Engineer: One leucine stands out at this site. It lies in a strand of the target, and several side chains of the starting binder gather on it. The target is the spore cortex-lytic protein from Bacillota, possibly only one domain of it.
Target sequence: MDAQGTVVVRLSTSSARIPLQGATVTITKRLPGSKTQLLAVRVTNFDGLTDPVAIETPPMAESRSYQNTSVPYAVIDIRAEHSGFDRVIVQNAQVFPDTETRQELSLIPTPELPSSFDRTETFVVPPQNLS
Starting minibinder, 71 residues: PIYKLKNFDFNNILEDVKRFLEEELGIDYDSLDFLSSRLDGDIIALYFEDEDGNRLTLYVSKDGEVYVLIR

This is the structural model for those sequences.
């Protein structure tokens, strides 16, 4: 990959949009052979924001090249966690070259139960088809 | 063995860990398969497996301490 874009993740509480400081965000890329590569780990600041993550992408010109089978974007998964909140996963987030992607996520507090279940909310982004 | 890393910049932690693994242990970070993570209070556990099935775990505290466990 010859280019890069950036991702910034913003976390807040679901209904009040109160920024969630100190939440952990992991960014991964799925590889052939059912392998996964960890690309970044971030902690949200007082405004609920991560510092930007540089993601390698195909160049935009490759999306229009004859014989090029690559898509015009990198595909990543974003996982957000904070103590006392349900985990949120965004699958197949797209990152374009020379572009900052802002991913806003709202976390829902985990109900307090004895033997608590680890609950995960997953959002899957459909592939973007460019012709 | 367990290795403790000092003075890591949390915002660049993976680059520092990658450099440590490659320079001090001869481990290619890009060859590791990331299995999962777990948040336990203020500590993040990151679980990896190499091509031979050996496990590597990173324990990352939010105050900048990193431990590398190789099993």
The leucine is target Leu38. What surrounds it?

Analyst: Binder Leu14, on the first helix, packs against it, as do Phe34, Leu46 and Phe48 from the strands. Tyr29 hydrogen-bonds to its backbone. Around that greasy patch the target is more polar: Thr24, Thr26 and Thr28, Lys35, Arg42, Arg79, Glu81, and Asp51 in a loop, where binder Asn11 hydrogen-bonds. All of this is computed, not measured: we judge each change by how a structure prediction model scores the interface with and without it. Whether any design really binds is unknown.

Engineer: The first round is p.Ser36Asp/p.Leu39Arg/p.Asn54Arg. Positions 36 and 39 are on the binder's second strand, 54 on its fourth. In the starting design, Ser36 and Asn54 have no steady target contact, and Leu39 only grazes the target. What happens?

Analyst: The triple mutant outperforms the starting design in silico, so all three mutations enter the template. Asp36 now forms a salt bridge with target Arg79, and Arg39 hydrogen-bonds to target Thr24 and the backbone of Gly22. Arg54 still touches nothing steadily. Phe48 gives up its packing on Leu38. Opposite charges at Asp36 and Arg79 probably help, but the round doesn't separate the three mutations.

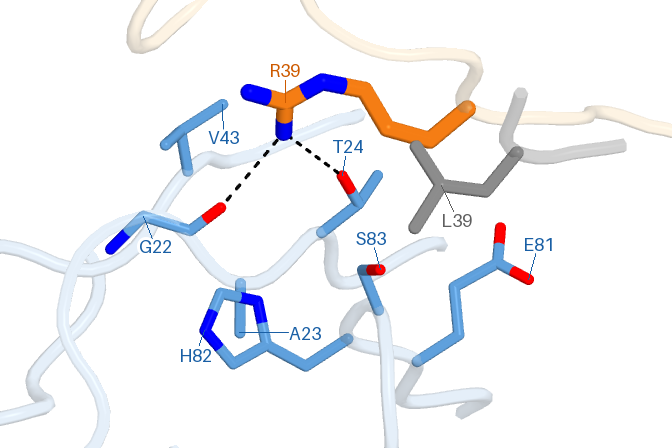
Close-up of p.Leu39Arg, with the old side chain gray, the new one orange, and target residues Gly22, Ala23, Thr24, Val43, Glu81, His82 and Ser83 blue. These views use one predicted model apiece and draw its polar contacts as dashes; a bond that most other predictions lack is treated as absent in the text.

Engineer: Next, p.Tyr29Ala/p.Leu32Asn, both in the loop before the second strand. Tyr29 holds the backbone of target Leu38, while Leu32 lightly touches Thr36.

Analyst: This pair is predicted to be deleterious, and the template stays. Ala29 has no steady target contact, so the hydrogen bond to Leu38 is gone. Asn32 grazes Thr36 much as leucine did. Phe34 and Ser37 pick up contacts with target Thr26, but these don't make up the difference. The likely reason is that alanine is too small and nonpolar to replace tyrosine's hydrogen bond.

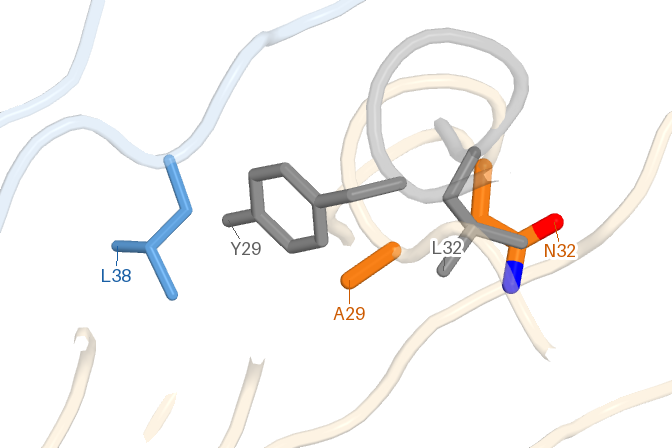
Close-up of p.Tyr29Ala/p.Leu32Asn beside target Leu38.

Engineer: Then p.Leu14Met/p.Asp33Thr/p.Phe34Asp. Leu14 packs on target Leu38, Leu39 and Ala40. Asp33 lies against Lys35 and hydrogen-bonds to the backbone of Thr36. Phe34 covers Thr28, Thr36 and Leu38.

Analyst: Predicted affinity decreases sharply, so none of these is kept. The whole pose shifts. Met14 still packs on Leu38 and Ala40, and Thr33 keeps Lys35 but loses the Thr36 bond. Asp34 takes over the salt bridge with target Arg79, pushing Asp36 to Arg87 instead. A small charged side chain is probably a poor stand-in for an aromatic ring beside Leu38, though three mutations share this result.

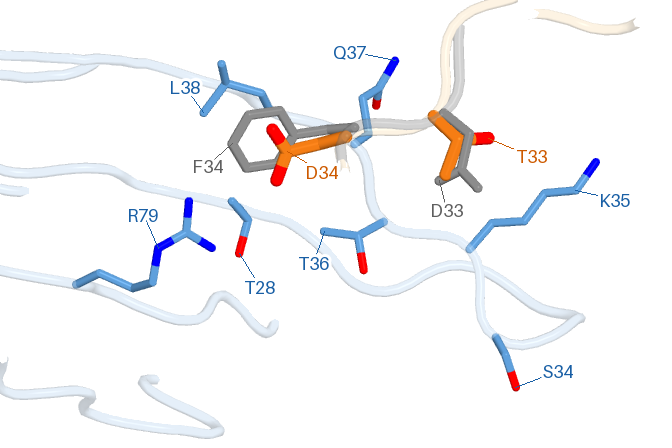
Close-up of p.Asp33Thr and p.Phe34Asp, with target residues Thr28, Ser34, Lys35, Thr36, Gln37, Leu38 and Arg79.

Engineer: What about p.Leu14Gln/p.Arg39His, which changes the helix's leucine and the arginine at Gly22 and Thr24?

Analyst: It underperforms the template in silico by a wide margin and is dropped. Gln14 only skims target Leu38 and Leu39. His39 keeps the hydrogen bond to Thr24 and packs there and on Glu81, but loses the backbone of Gly22. Contacts from binder Asn11 and Asn12 to Arg42 and Val43 also disappear. A polar glutamine probably suits the two leucines less well, but the histidine may contribute too.

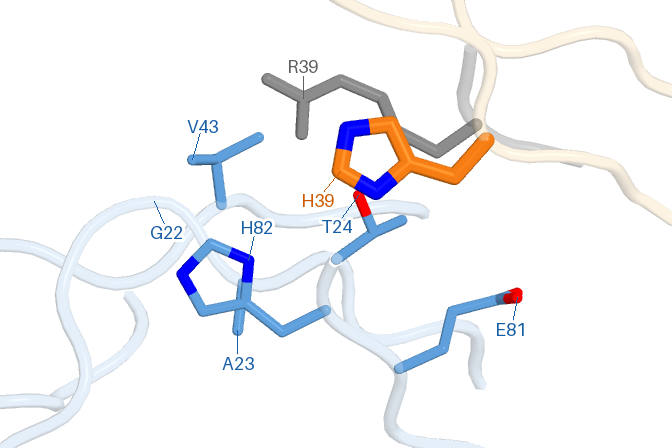
Close-up of p.Arg39His, with target residues Gly22, Ala23, Thr24, Val43, Glu81 and His82.

Engineer: Now p.Leu14Val/p.Ser37Leu. Position 14 is the same helix site; Ser37, on the second strand, hydrogen-bonds to target Arg79 through its backbone.

Analyst: This double mutant is predicted to be beneficial, and both mutations join the template. Val14 packs on the same three target residues as leucine did. Leu37 keeps the backbone bond to Arg79 and adds packing on Val41. Asn11 now packs on Arg42, and its side chain hydrogen-bonds to the backbone of Val43. The new nonpolar contact with Val41 is a plausible source of the gain, but the pair was tested only together.

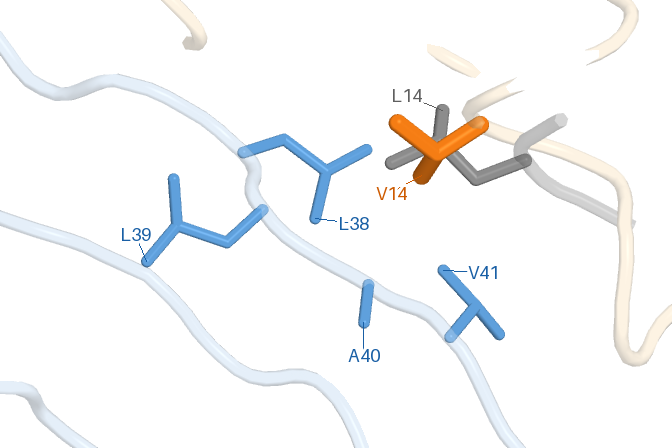
Close-up of p.Leu14Val, with target residues Leu38, Leu39, Ala40 and Val41.

Engineer: With that template, take p.Asn11Tyr/p.Asp33Tyr. Asn11 is in the loop before the first helix, and Asp33 still sits by target Lys35.

Analyst: Predicted affinity decreases, and the template is unchanged. Tyr11 packs on Val43 but loses every contact with Arg42 and the hydrogen bond to Val43's backbone. Tyr33 packs on target Leu31 and Lys35, yet no longer holds the backbone of Thr36. Nearby, Asp30 lets go of Gln37. Losing an acid next to Lys35 may be part of the cost; the effect can't be divided between the two tyrosines.

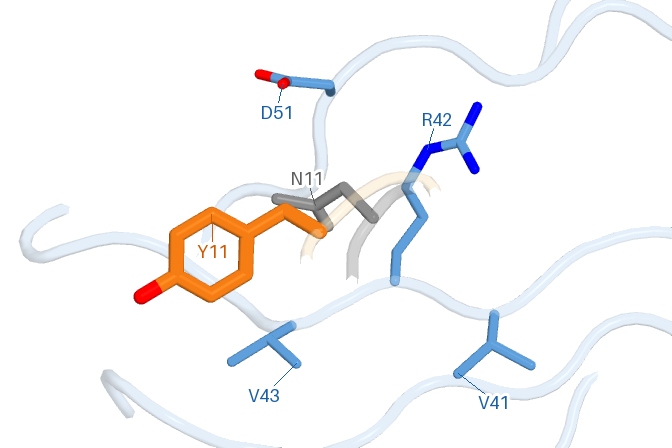
Close-up of p.Asn11Tyr, with target residues Val41, Arg42, Val43 and Asp51.

Engineer: Consider p.Tyr29Asp/p.Phe34Leu/p.Leu37Phe. In the template, Phe34 reaches across Thr26, Thr28, Thr36, Gln37 and Leu38, and Leu37 packs on Val41.

Analyst: The combination is predicted to be strongly deleterious, and it is set aside. The model no longer places the binder on the target with any confidence, so there are no new contacts worth reading. The result counts against the trio, but it can't say which mutation is responsible.

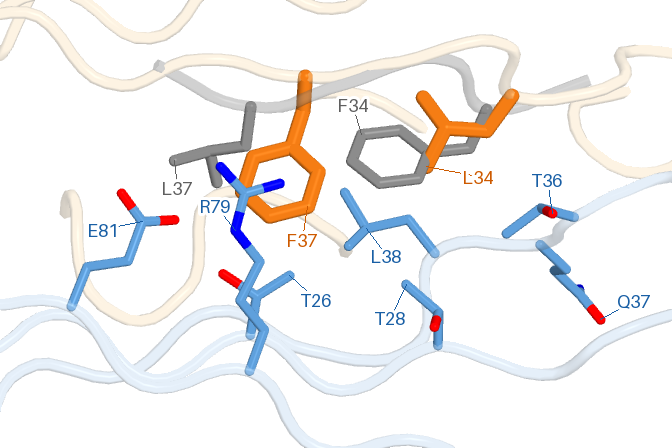
Close-up of p.Phe34Leu and p.Leu37Phe, with target residues Thr26, Thr28, Thr36, Gln37, Leu38, Arg79 and Glu81.

Engineer: The following round is p.Asp36Met/p.Leu37Pro/p.Arg39Leu, all on the second strand.

Analyst: It falls far below the template in silico, so the strand stays as it was. Met36 loses the salt bridge with target Arg79. Pro37 gives up both Val41 and the backbone bond to Arg79, packing on Thr26 and Arg79 instead. Leu39 packs on Thr24 and Glu81 but makes no hydrogen bonds. An uncharged methionine can't pair with Arg79, which probably accounts for some of the loss.

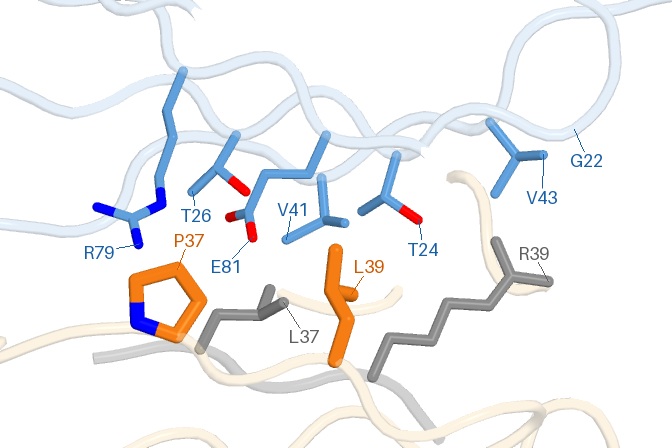
Close-up of p.Leu37Pro and p.Arg39Leu, with target residues Gly22, Thr24, Thr26, Val41, Val43, Arg79 and Glu81.

Engineer: How about p.Phe10Tyr/p.Arg39Lys/p.Ile70Glu? Phe10 packs on target Val43 from the loop before the helix, and Ile70, on the last strand, touches nothing on the target.

Analyst: This triple mutant underperforms in silico, and the template holds. Tyr10 loses Val43 and only brushes Val41. Lys39 merely grazes Thr24, without arginine's hydrogen bonds. Glu70 has no steady contact. Lysine keeps the positive charge, so charge alone is probably not what matters at position 39, although the other two mutations cloud the point.

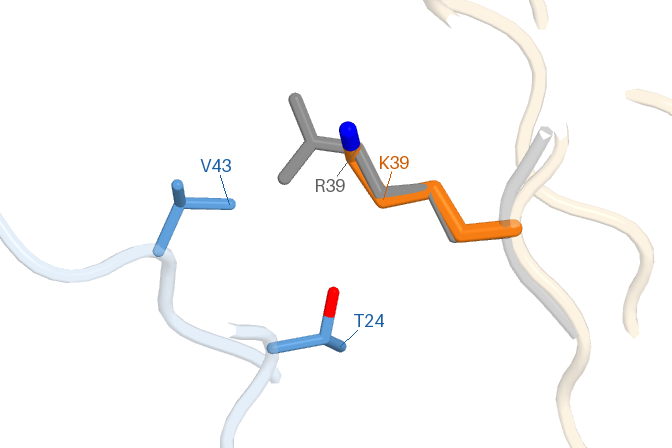
Close-up of p.Arg39Lys, with the template binder laid onto the new pose and target residues Thr24 and Val43.

Engineer: Then p.Asn7Gly/p.Asn11Asp/p.Asp16Ser. Asn7 and Asp16 have no steady target contact; Asn11 holds Arg42 and Val43.

Analyst: The round is predicted to be deleterious, and nothing is carried forward. Asp11 keeps its backbone bond to target Arg42, but loses the packing there and the side-chain bond to Val43's backbone. It also brings a negative charge close to target Asp51, and that repulsion is a likely cost. Positions 7 and 16 remain out of contact, though they could still matter within the binder.

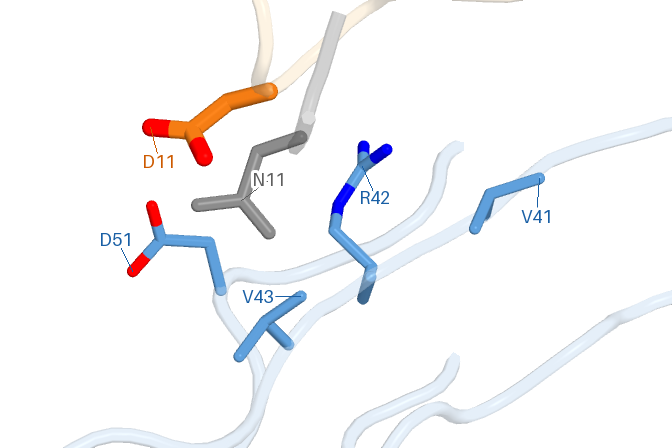
Close-up of p.Asn11Asp, with target residues Val41, Arg42, Val43 and Asp51.

Engineer: What does p.Leu25Tyr/p.Ile44Leu do? Leu25 is on the helix, away from the target, and Ile44, on the third strand, lightly touches Val41.

Analyst: It is predicted to be neutral, so the template is kept. Leu44 packs more fully on target Val41, while Tyr25 still has no target contact. Asn11 swaps its bond to Val43's backbone for one to Asp51. Exchanging one nonpolar side chain for another of similar size probably changes little here.

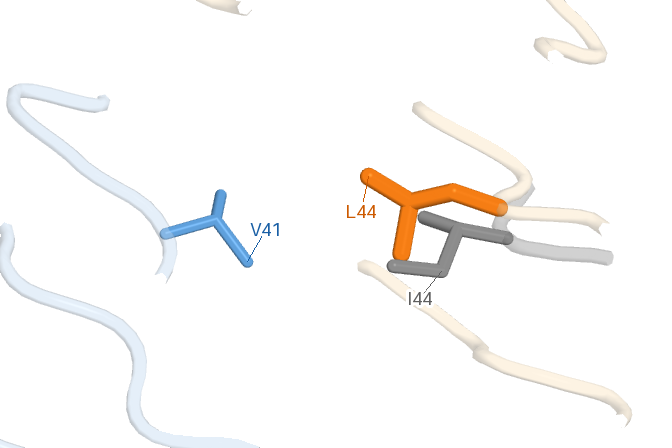
Close-up of p.Ile44Leu beside target Val41.

Engineer: Back to the loop, with p.Asn11Ser/p.Leu69Glu. Leu69 is on the last strand, clear of the target.

Analyst: Predicted affinity decreases, and asparagine stays at 11. Ser11 retains the backbone bond to target Arg42 but loses the packing on it and the bond to Val43's backbone. Glu69 makes no steady target contact. Serine is probably too short to do asparagine's job, though a buried or structural effect of Glu69 can't be excluded.

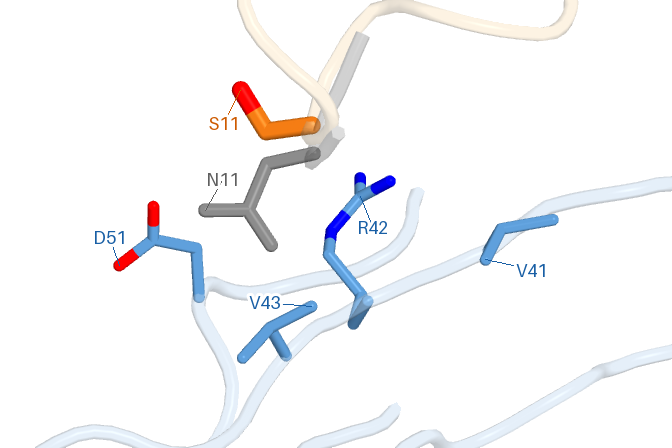
Close-up of p.Asn11Ser, with target residues Val41, Arg42, Val43 and Asp51.

Engineer: Does a large aromatic work on the helix? The round is p.Val14Trp/p.Leu32Gln/p.Asp36Gln.

Analyst: The set underperforms the template in silico and isn't adopted. Trp14 keeps Leu38, Leu39 and Ala40 and even hydrogen-bonds to Leu38's backbone, but Tyr29 loses its own bond to that backbone. Gln32 still grazes Thr36. Gln36 has no steady contact, so the salt bridge with target Arg79 is gone. Losing that charge pair is a likely contributor; the tryptophan itself remains unjudged.

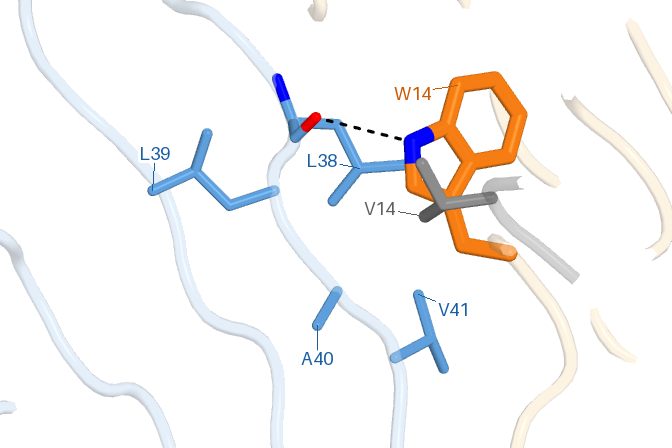
Close-up of p.Val14Trp, with target residues Leu38, Leu39, Ala40 and Val41.

Engineer: Next is p.Phe34Met/p.Asp36Asn/p.Arg39Trp, again along the second strand.

Analyst: Predicted affinity drops sharply, and all three are rejected. Met34 keeps target Thr36 and Leu38 but loses Thr26, Thr28 and Gln37. Asn36 barely reaches Arg79, and Trp39 barely reaches Thr24. Asparagine is close to aspartate in size but lacks its charge, which probably weakens the hold on Arg79. The other two positions lose contacts as well, so the blame is shared.

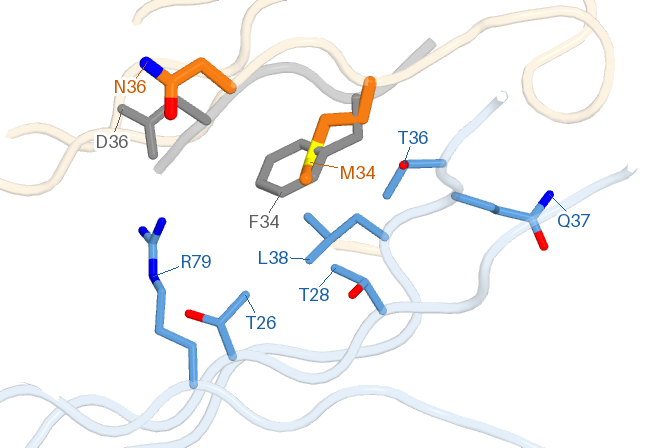
Close-up of p.Phe34Met and p.Asp36Asn, with target residues Thr26, Thr28, Thr36, Gln37, Leu38 and Arg79.

Engineer: And p.Phe10Asn/p.Asn11Gly/p.Asp36Gly, which trims side chains in the loop and on the strand?

Analyst: It is predicted to be strongly deleterious, leaving the template in place. Asn10 loses target Val43 and just grazes Asp51. Gly11 keeps only the backbone bond to Arg42. Gly36 has no salt bridge, and the neighboring backbone bond from Leu37 to Arg79 goes too. Glycine has no side chain to reach the target with, a probable reason for much of the loss.

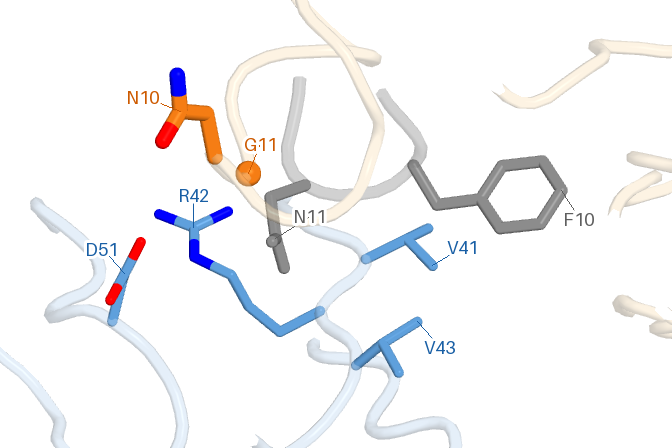
Close-up of p.Phe10Asn and p.Asn11Gly, with target residues Val41, Arg42, Val43 and Asp51.

Engineer: Try positions off the interface: p.Lys4Tyr/p.Leu25Tyr. Lys4 is on the first strand.

Analyst: Predicted affinity is essentially unchanged, and the template stands. Neither tyrosine gains a steady target contact. Asn11 again trades Val43's backbone for Asp51, and Phe10 packs on Val41 and Arg42. Since that rearrangement also appears in the neutral p.Leu25Tyr/p.Ile44Leu round, it is probably not harmful by itself.

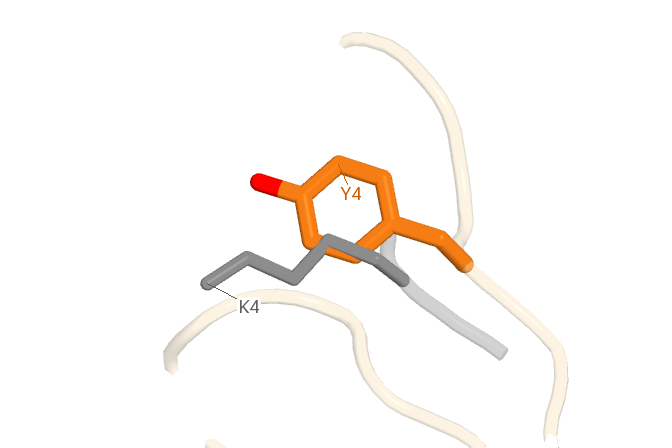
Close-up of p.Lys4Tyr, with no target residue near enough to be drawn.

Engineer: What of p.Phe10Tyr/p.Leu37Ser/p.Ile44Leu?

Analyst: This one is predicted to be deleterious, so Leu37 remains. Tyr10 still packs on target Val43, and Leu44 packs on Val41. Ser37 hydrogen-bonds to Thr26 and Arg79 and keeps its backbone bond, but no longer packs on Val41. Extra polar contacts evidently don't compensate in the prediction; a nonpolar side chain probably suits Val41 better, though Tyr10 may also weigh in.

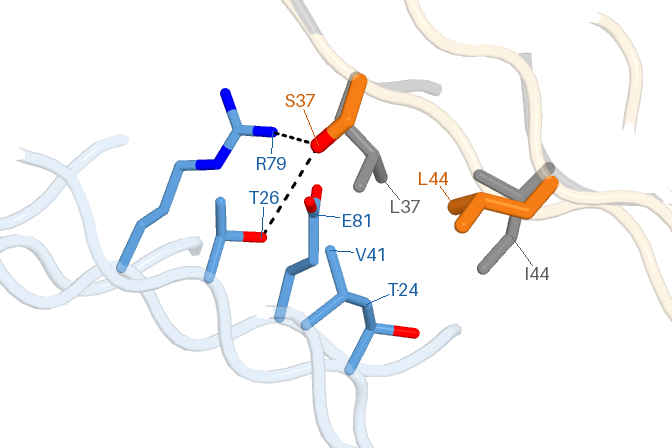
Close-up of p.Leu37Ser and p.Ile44Leu, with target residues Thr24, Thr26, Val41, Arg79 and Glu81.

Engineer: Then p.Val14Met/p.Leu37Asn/p.Arg39Ser.

Analyst: The triple mutant does far worse than the template in silico and is discarded. Met14 keeps all of valine's contacts and adds target Val41. Asn37 hydrogen-bonds to Thr26 and Arg79 but loses the packing on Val41. Ser39 holds Thr24 and loses Gly22's backbone. Since Met14 gives up nothing visible, the polar Asn37 and the short Ser39 are the likelier causes.

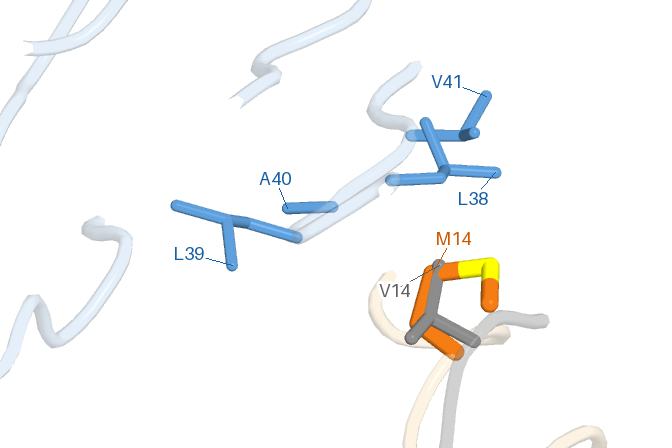
Close-up of p.Val14Met, with target residues Leu38, Leu39, Ala40 and Val41.

Engineer: And p.Tyr29Arg/p.Asp30Asn/p.Leu37Pro? Asp30 is the loop residue that hydrogen-bonds to target Gln37.

Analyst: Predicted affinity decreases by a large margin, and the template survives intact. Arg29 only skims Gln37 and Leu38, and Asn30 only skims Gln37. Pro37 again loses Val41 and the backbone bond to Arg79. Phe34 also drops Thr26. The loop and the strand both loosen, probably in part because arginine doesn't replace tyrosine's hydrogen bond to Leu38.

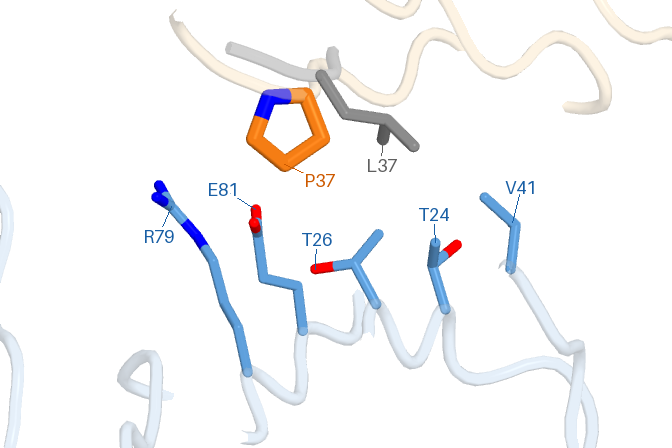
Close-up of p.Leu37Pro, with target residues Thr24, Thr26, Val41, Arg79 and Glu81.

Engineer: So which design stands at the end, and how does it differ from the start?

Analyst: The best is the template from the p.Leu14Val/p.Ser37Leu round. It carries those two mutations plus p.Ser36Asp, p.Leu39Arg and p.Asn54Arg, and it outperforms the starting design in silico by a wide margin, with a confidently predicted interface.
Final design: PIYKLKNFDFNNIVEDVKRFLEEELGIDYDSLDFLDLRRDGDIIALYFEDEDGRRLTLYVSKDGEVYVLIR

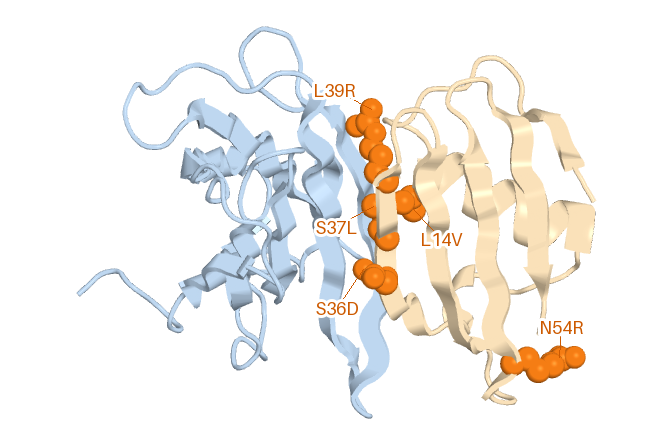
The whole final complex, target pale blue and binder pale orange, with the side chains that differ from the start as orange spheres.

Engineer: What does this target want from a binder?

Analyst: The predictions favor a second strand with alternating jobs. Position 34 wants a phenylalanine across the threonines and Leu38; aspartate, leucine and methionine all appear in much weaker rounds. Position 36 wants an acid for Arg79, and every replacement of Asp36 comes in a losing round. Position 37 favors leucine against Val41, with proline and polar side chains best avoided. Position 39 favors arginine, which reaches both Thr24 and Gly22's backbone; no substitute tried keeps both.

In the loops, keep Tyr29 for Leu38's backbone, Asp33's acid by Lys35, and Asn11 by Arg42 and Val43. At 11, avoid an acid near Asp51, and side chains too short to reach. Phe10 is best left alone, though it never changes by itself. On the helix, position 14 wants a nonpolar side chain against Leu38, Leu39 and Ala40. Valine is the safe choice, while methionine and tryptophan remain unresolved.

Nearly all these mutations were tested in groups, so each lesson is a leaning, not a proof. Positions 4 and 25, away from the target, tolerate tyrosine in the predictions, with little to gain there.